The target is the bacterial enamine deaminase RidA: MKRSTVNPWPNPIFHDAGILVEDAKRLLFLNGQCAVSPQGESLYPGDMRAQMMGALDNLETVLEHANMSFANVVWMNTYVTDMAIFNEQVAAPMAERLADFDTRPPGVLSCVTVLARPELMIELQMIAAD

The starting binder is a nanobody, numbered sequentially along its chain: DVQLVESGGGLVNPGGSLRLSCAASGRTYDARRMGWFRQAPGKEREFVVAIRWYTGTPDAVSLEGRFTISRDNAKNTVYLQINSLRPEDTAVYYCASGLFLLGGKSVIGGKRDYWGQGTLVTVSS

Predicted complex (target, then binder):
């Protein structure tokens, strides 16, 4: 697979403007993940940063079952219930965890009224390729 | 600084069981994974098992099914349960925390990896 970043503008802070994928052999479409335990319990109520880390744990579990990692991620959508909390407490730590894999996946960041459960504050969705 | 302190090692009979503990101190963790490694005399250190810290999900890959991992988030502690002990399990067991991939491979060359000093497990024959 050939992967290249597409950045027509000079300021890609958290997300590349695009990722071009050529000659991919596999595509993995990941379901949106929240901080939910293997037993189905919502984790870390009131703590969007810890919920972000738990959602990433769940995404990484799915990636690894497919023999992939965050290095293979080419798309990520982010849905939050409070944009101010996200910007102040979550954006930088999230970028830091993904930066260990040299990835700034393009995608959408949106504020939503509520996620599937009222205690959930952030949901992440990815697409990966190799 | 983060400190990892292993405990629970000792001399055990073959076929027995042992539970090792690893207590983390210093600060609340941004450790993505915690895990156990071991080093037998004259051998390279090898991965045993790991757990994702925030969800408490054990990694699918482990050295053998006789090794299981769990965590107590409130105590910043992970546990290694070793069942059906064999003489070849004799080793120093190390707790580690850091940014490692499935099977204990480091992402960033150990830059954010923290290691305990180890606890000795001796299985008599």
């Amino acid at each position: 697979m050939k992967r290249s970043t597409v950045n027509p503008w000079p300021n890609p802070i958290f997300h590349d403007a695009g990722i071009l994928v050529e000659d991919a052999k596999r595509l993995l479409f990941l379901n949106g993940q929240c901080a939910v335990s293997p037993q189905g319990e919502s984790l870390y109520p009131g703590d969007m940063r810890a919920q972000m880390m738990g959602a990433l744990d769940n995404l990484e579990t799915v990636l690894e079952h497919a023999n992939m990692s965050f290095a293979n991620v080419v798309w990520m959508n982010t849905y939050v219930t409070d944009m101010a909390i996200f910007n102040e407490q979550v954006a930088a730590p999230m970028a830091e965890r993904l930066a260990d894999f040299d990835t700034r996946p393009p995608g959408v960041l949106s504020c939503v009224t509520v996620l599937a459960r009222p205690e959930l504050m952030i949901e992440l969705q990815m697409i990966a390729a190799d | 600084d983060v400190q990892l302190v292993e405990s629970g090692g000792g001399l055990v009979n073959p076929g027995g069981s042992l539970r090792l503990s690893c207590a983390a101190s210093g600060r609340t963790y941004d450790a993505r994974r915690m895990g156990w490694f071991r080093q037998a005399p004259g051998k390279e250190r090898e991965f045993v098992v790991a757990i994702r810290w925030y969800t408490g999900t054990p990694d699918a890959v482990s050295l053998e099914g006789r090794f299981t991992i769990s965590r107590d988030n409130a105590k910043n502690t992970v546990y290694l349960q070793i069942n059906s002990l064999r003489p070849e399990d004799t080793a120093v067991y190390y707790c580690a925390s850091g940014l490692f991939l499935l099977g204990g491979k480091s992402v960033i060359g150990g830059k954010r990896d923290y290691w305990g000093q180890g606890t000795l497990v001796t299985v008599s024959s």

All structures and changes in binding described here are computational predictions, unconfirmed by measurement.

In the first round, R112->Y leaves the nanobody a far weaker predicted binder. R112, in CDR3, forms a salt bridge with E96 on a target helix, and with tyrosine in its place the complex has no reliable pose. Tyrosine cannot pair charges with a carboxylate, which suggests that this bridge helps anchor the loop. The starting design remains the parent sequence.

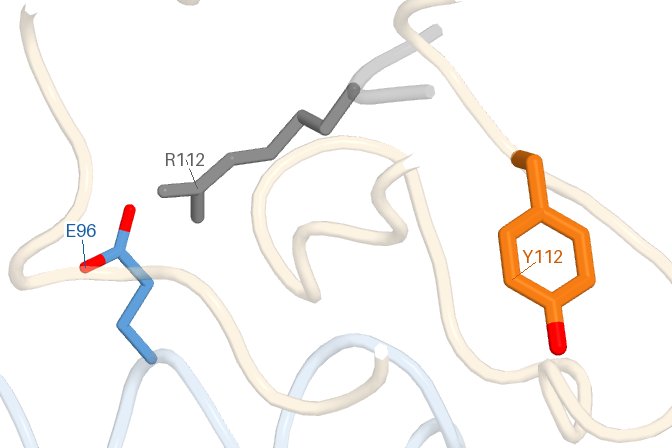
R112->Y beside target E96, with the variant laid onto the parent's pose, the old side chain in gray, the new one in orange and the target in blue. In every panel, a dashed line is a polar contact in that particular model; the text counts only contacts that most of the models share.

With Y54->R in CDR2, binding is expected to fall sharply relative to the parent sequence. The tyrosine lies against target Y44, A50 and M53 and makes backbone hydrogen bonds with Y44 and D57. The arginine variant cannot be placed with confidence. This largely nonpolar patch probably suits a flat ring better than a flexible, charged chain.

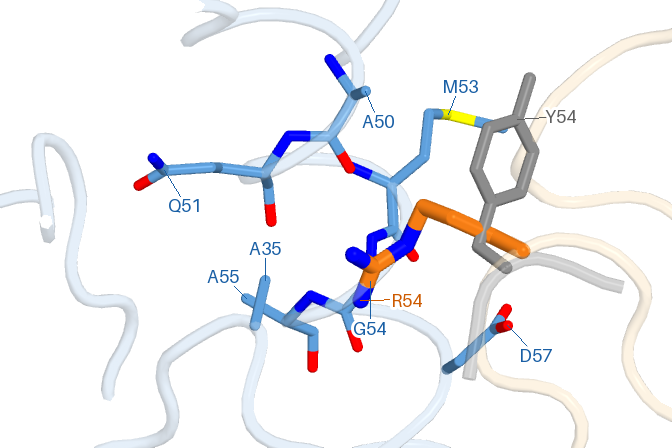
Y54->R, overlaid on the parent's pose, near target A50, M53, G54 and D57.

The L99->I mutation in CDR3 raises predicted affinity. Leucine rests on target D100 alone, whereas isoleucine also reaches the ring of F101. Elsewhere, binder T57 gains a contact with target P38. Moving the side chain's branch closer to the backbone seems to improve the nonpolar fit, and this variant becomes the parent sequence.

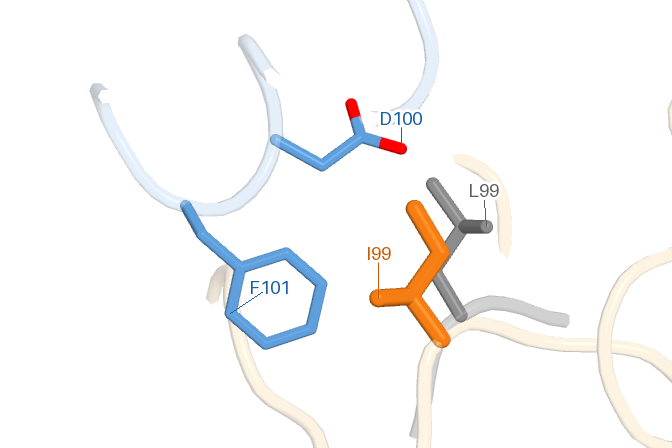
L99->I with target D100 and F101.

Next comes D113->V, also in CDR3, and modelled affinity goes down. Neither residue makes a lasting contact with the target. However, binder I99 loses its packing on target D100 and F101, and binder L102 comes away from target E64. The aspartate may therefore help shape the loop that presents these residues, and it is retained.

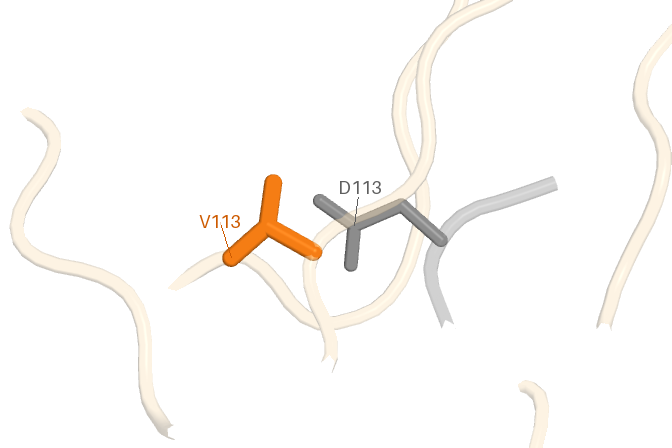
D113->V, with no target residue near enough to be drawn.

R33->F in CDR1 gives a much weaker predicted binder. The parent's arginine forms salt bridges with target E60 and E64, which phenylalanine only grazes, although binder R52 gains packing on E60. A bulky nonpolar ring is plausibly a poor neighbor for two carboxylates. This round cannot separate the cost of adding the ring from that of removing the charge.

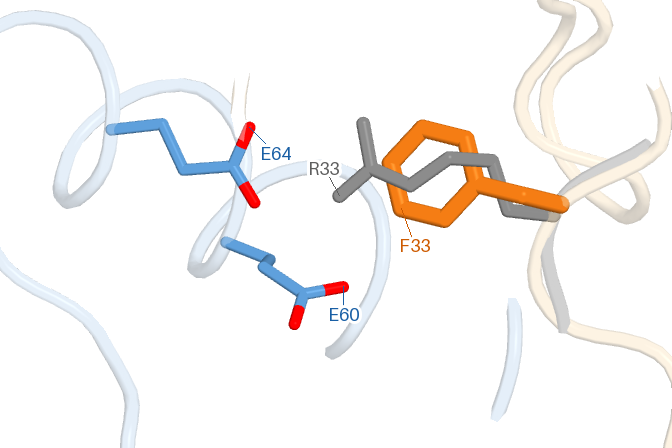
R33->F beside target E60 and E64.

For R52->L/V107->Y/R112->D, binding is expected to drop steeply. In the parent sequence, R52 of CDR2 bridges to target E60 and E64, packs against D57 and T61, and hydrogen-bonds to T61. In CDR3, V107 rests on target F101, and R112 pairs with E96 and D100. The variant has no dependable pose. Removing two positive charges and adding a negative one near acidic residues is a likely cause, but the blame cannot be divided among the three mutations.

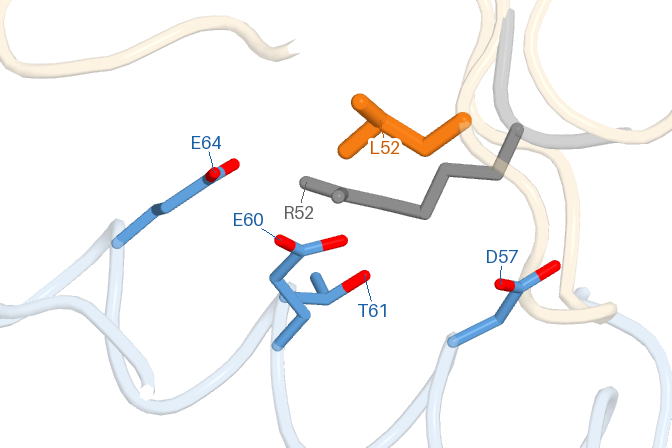
R52->L, overlaid on the parent's pose, with target D57, E60, T61 and E64.

The A31->L/R33->S/T55->S combination boosts predicted affinity. Position 31 in CDR1 only brushes target M53, before and after. S33 gives up the salt bridges to E60 and E64 and has no steady contact. In CDR2, S55 keeps the backbone hydrogen bond and packing with target D57 but loses threonine's contacts with L43 and G54. Meanwhile, binder R52 gains packing on target E60, and binder R112 on target D100.

These contacts do not readily explain the gain, and no single mutation can be credited. The result does show that the bridges from position 33 are dispensable in this setting, so phenylalanine's bulk or nonpolar character may have been the earlier problem. All three mutations enter the parent sequence.

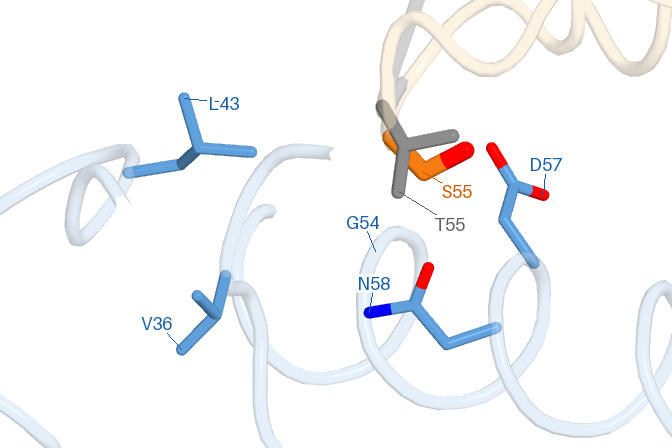
T55->S near target L43, G54, D57 and N58.

With F100->G in CDR3, computed affinity declines. The phenylalanine only skims target E64, and glycine makes no stable contact, but the neighboring I99 loses its hold on target F101. Exchanging a large side chain for flexible glycine may loosen the loop. The parent sequence keeps F100.

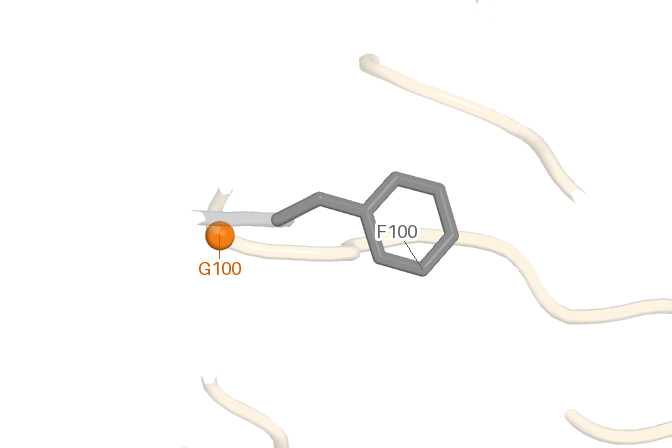
F100->G, with no target residue close enough to appear.

R52->S/S55->T/S106->A leaves a far poorer predicted binder. No credible pose emerges, so the new contacts are unknown. S106 in CDR3 has no steady contact to lose, and threonine at 55 was compatible with earlier parents. Suspicion falls on position 52, where short, neutral serine cannot replace the salt bridges to target E60 and E64, though this round does not isolate it.

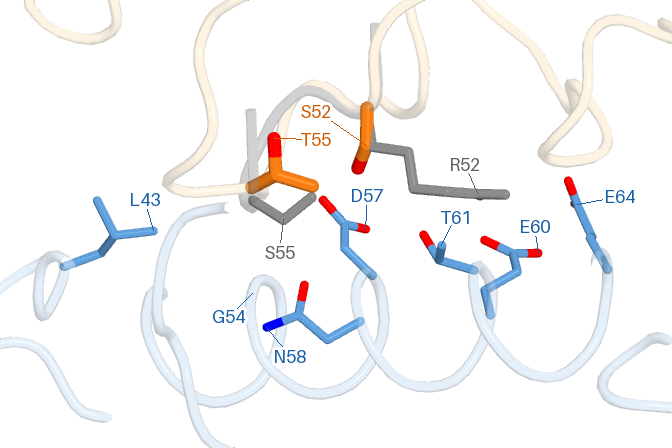
R52->S and S55->T, overlaid on the parent's pose, near target G54, D57, E60, T61 and E64.

With L102->I in CDR3, binding is expected to stay about level. Both isomers pack on target E64, and isoleucine adds a backbone hydrogen bond to it. In CDR1, R32 loses a salt bridge to target D100, while D30 is no longer close to the like charge of target E96. These gains and losses may cancel, and the parent sequence is unchanged.

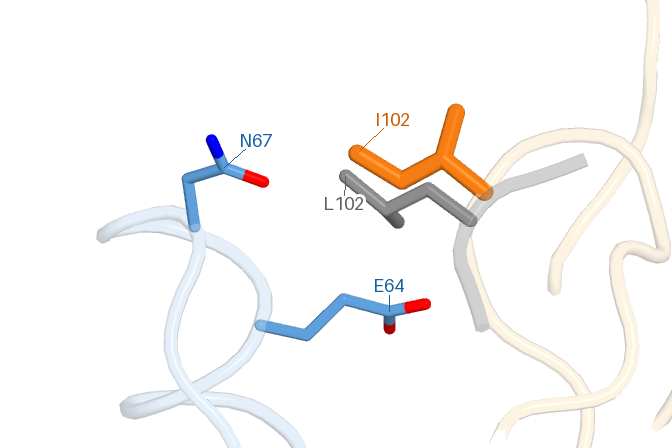
L102->I beside target E64 and N67.

The R52->K mutation improves predicted affinity. Lysine preserves the salt bridges to target E60 and E64 and the packing on D57, E60 and T61. The hydrogen bond to T61 disappears, as does the packing of binder R112 on target D100. A positive charge on a long chain thus appears to matter more than arginine's particular headgroup, although the contacts do not reveal why lysine does better. K52 is carried forward.

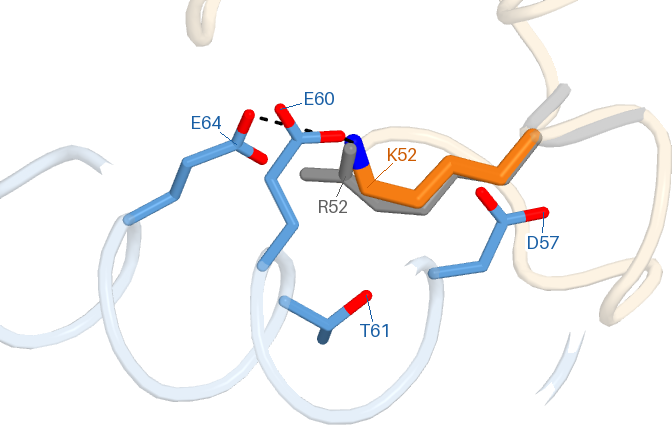
R52->K with target D57, E60, T61 and E64.

For S55->D, modelled affinity falls a long way. Serine sits directly against target D57 and shares a backbone hydrogen bond with it, whereas the aspartate variant finds no trustworthy pose. Repulsion between the two carboxylates is the natural inference, since neutral serine and threonine are both accommodated here.

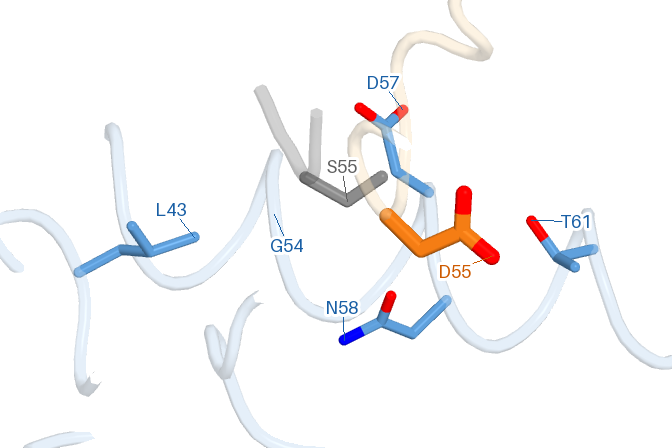
S55->D, overlaid on the parent's pose, near target G54, D57 and N58.

F100->G, now made in the parent sequence carrying K52, yields a much weaker predicted binder. Again a glancing contact with target E64 vanishes, and this time binder S55 also stops packing on target D57. So little direct contact hardly accounts for so large a loss, which points once more to a structural role for the side chain.

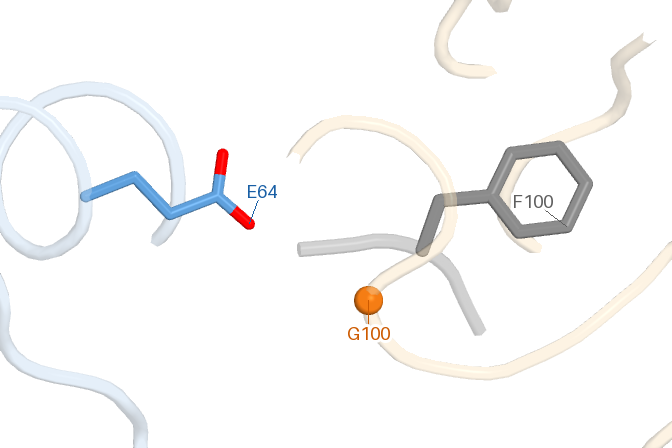
F100->G near target E64.

With L31->V/K52->L/Y54->I, binding is expected to decrease greatly, and the variant cannot be positioned reliably. L31 has only a marginal contact with target M53, but K52 supplies the bridges to E60 and E64, and Y54 covers Y44, A50 and M53. Losing either the charge or the ring could be responsible. Every variant with a neutral residue at 52 has fared very poorly, though always alongside other mutations.

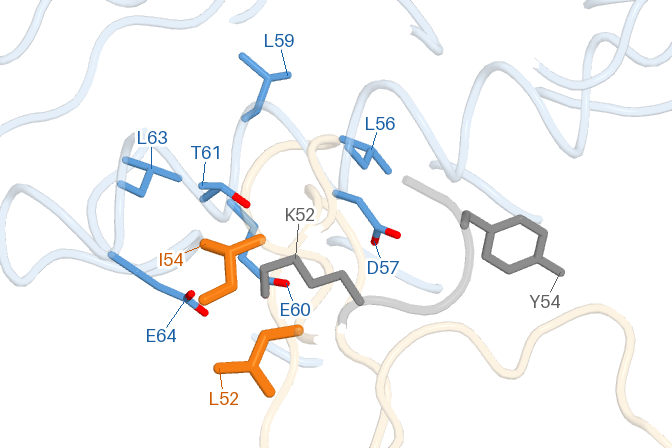
K52->L and Y54->I, overlaid on the parent's pose, near target D57, E60, T61 and E64.

The F100->L mutation leaves predicted affinity about the same. Where phenylalanine skims target E64, leucine packs on target F101, and binder G103 gains a backbone hydrogen bond to target N67. In exchange, binder I99 loses target D100 and F101, and binder K52 loses target T61. Taken with the glycine results, this suggests that the position needs nonpolar bulk but not necessarily a ring. The parent sequence stays as it is.

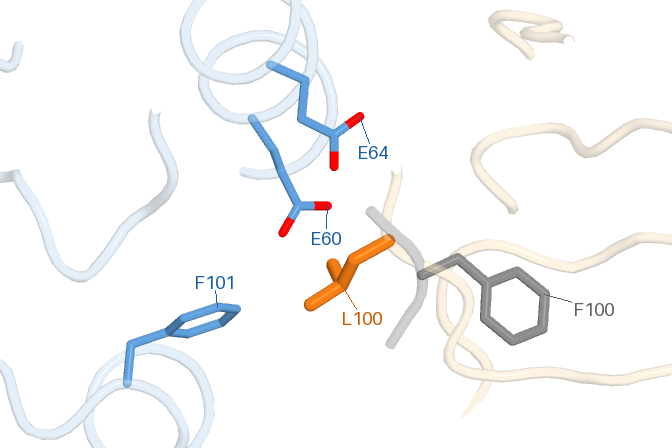
F100->L with target E60, E64 and F101.

With Y54->I alone, computed affinity is far lower. Isoleucine still packs on target Y44 and M53, adds G54 and keeps the backbone hydrogen bond to D57, while binder R112 regains packing on target D100. However, the contact with target A50 and the backbone hydrogen bond to Y44 are lost. Nonpolar character is evidently not enough, and tyrosine's reach and flat shape probably matter.

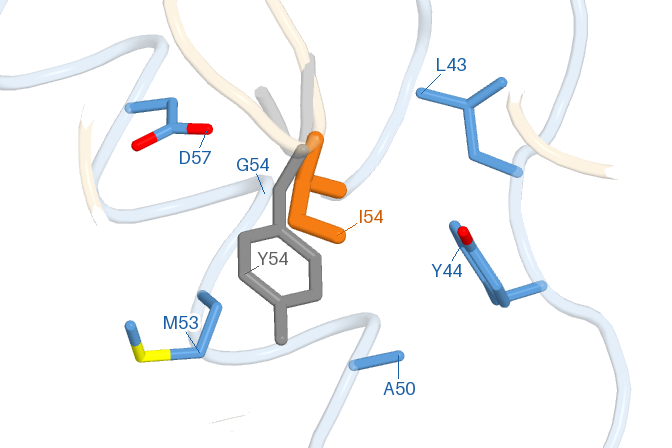
Y54->I among target Y44, A50, M53, G54 and D57.

The best design carries A31->L/R33->S/R52->K/T55->S/L99->I and is predicted to bind far better than the start, with a confidently modelled interface: DVQLVESGGGLVNPGGSLRLSCAASGRTYDLRSMGWFRQAPGKEREFVVAIKWYSGTPDAVSLEGRFTISRDNAKNTVYLQINSLRPEDTAVYYCASGIFLLGGKSVIGGKRDYWGQGTLVTVSS

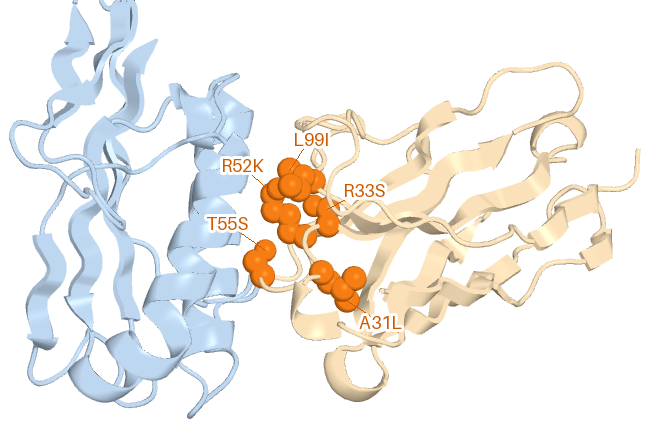
The final complex, with the target in pale blue, the binder in pale orange and the side chains that differ from the start as orange spheres.

The predictions favor a binder that meets two acidic helical surfaces of RidA with positive charge and covers the nonpolar patches beside them. On one surface, CDR2 needs a long basic residue at 52, preferably lysine, for target E60 and E64. It also needs tyrosine at 54 for target Y44, A50 and M53, and a small neutral residue at 55 against D57. On the other, CDR3 does well with arginine at 112 for target E96 and D100, joined at D100 by binder K111. Isoleucine at 99 packs alongside binder I108 on target D100 and F101.

The predictions also favor keeping binder D113 and a sizable nonpolar side chain at 100, which appear to support CDR3 while making little or no direct contact. Position 102 accepts leucine or isoleucine, and 33 can be serine, at least together with L31 and S55. The choices to avoid are an acid at 55, phenylalanine at 33, glycine at 100, arginine or isoleucine at 54, and loss of the positive charge at 112 or, most likely, at 52.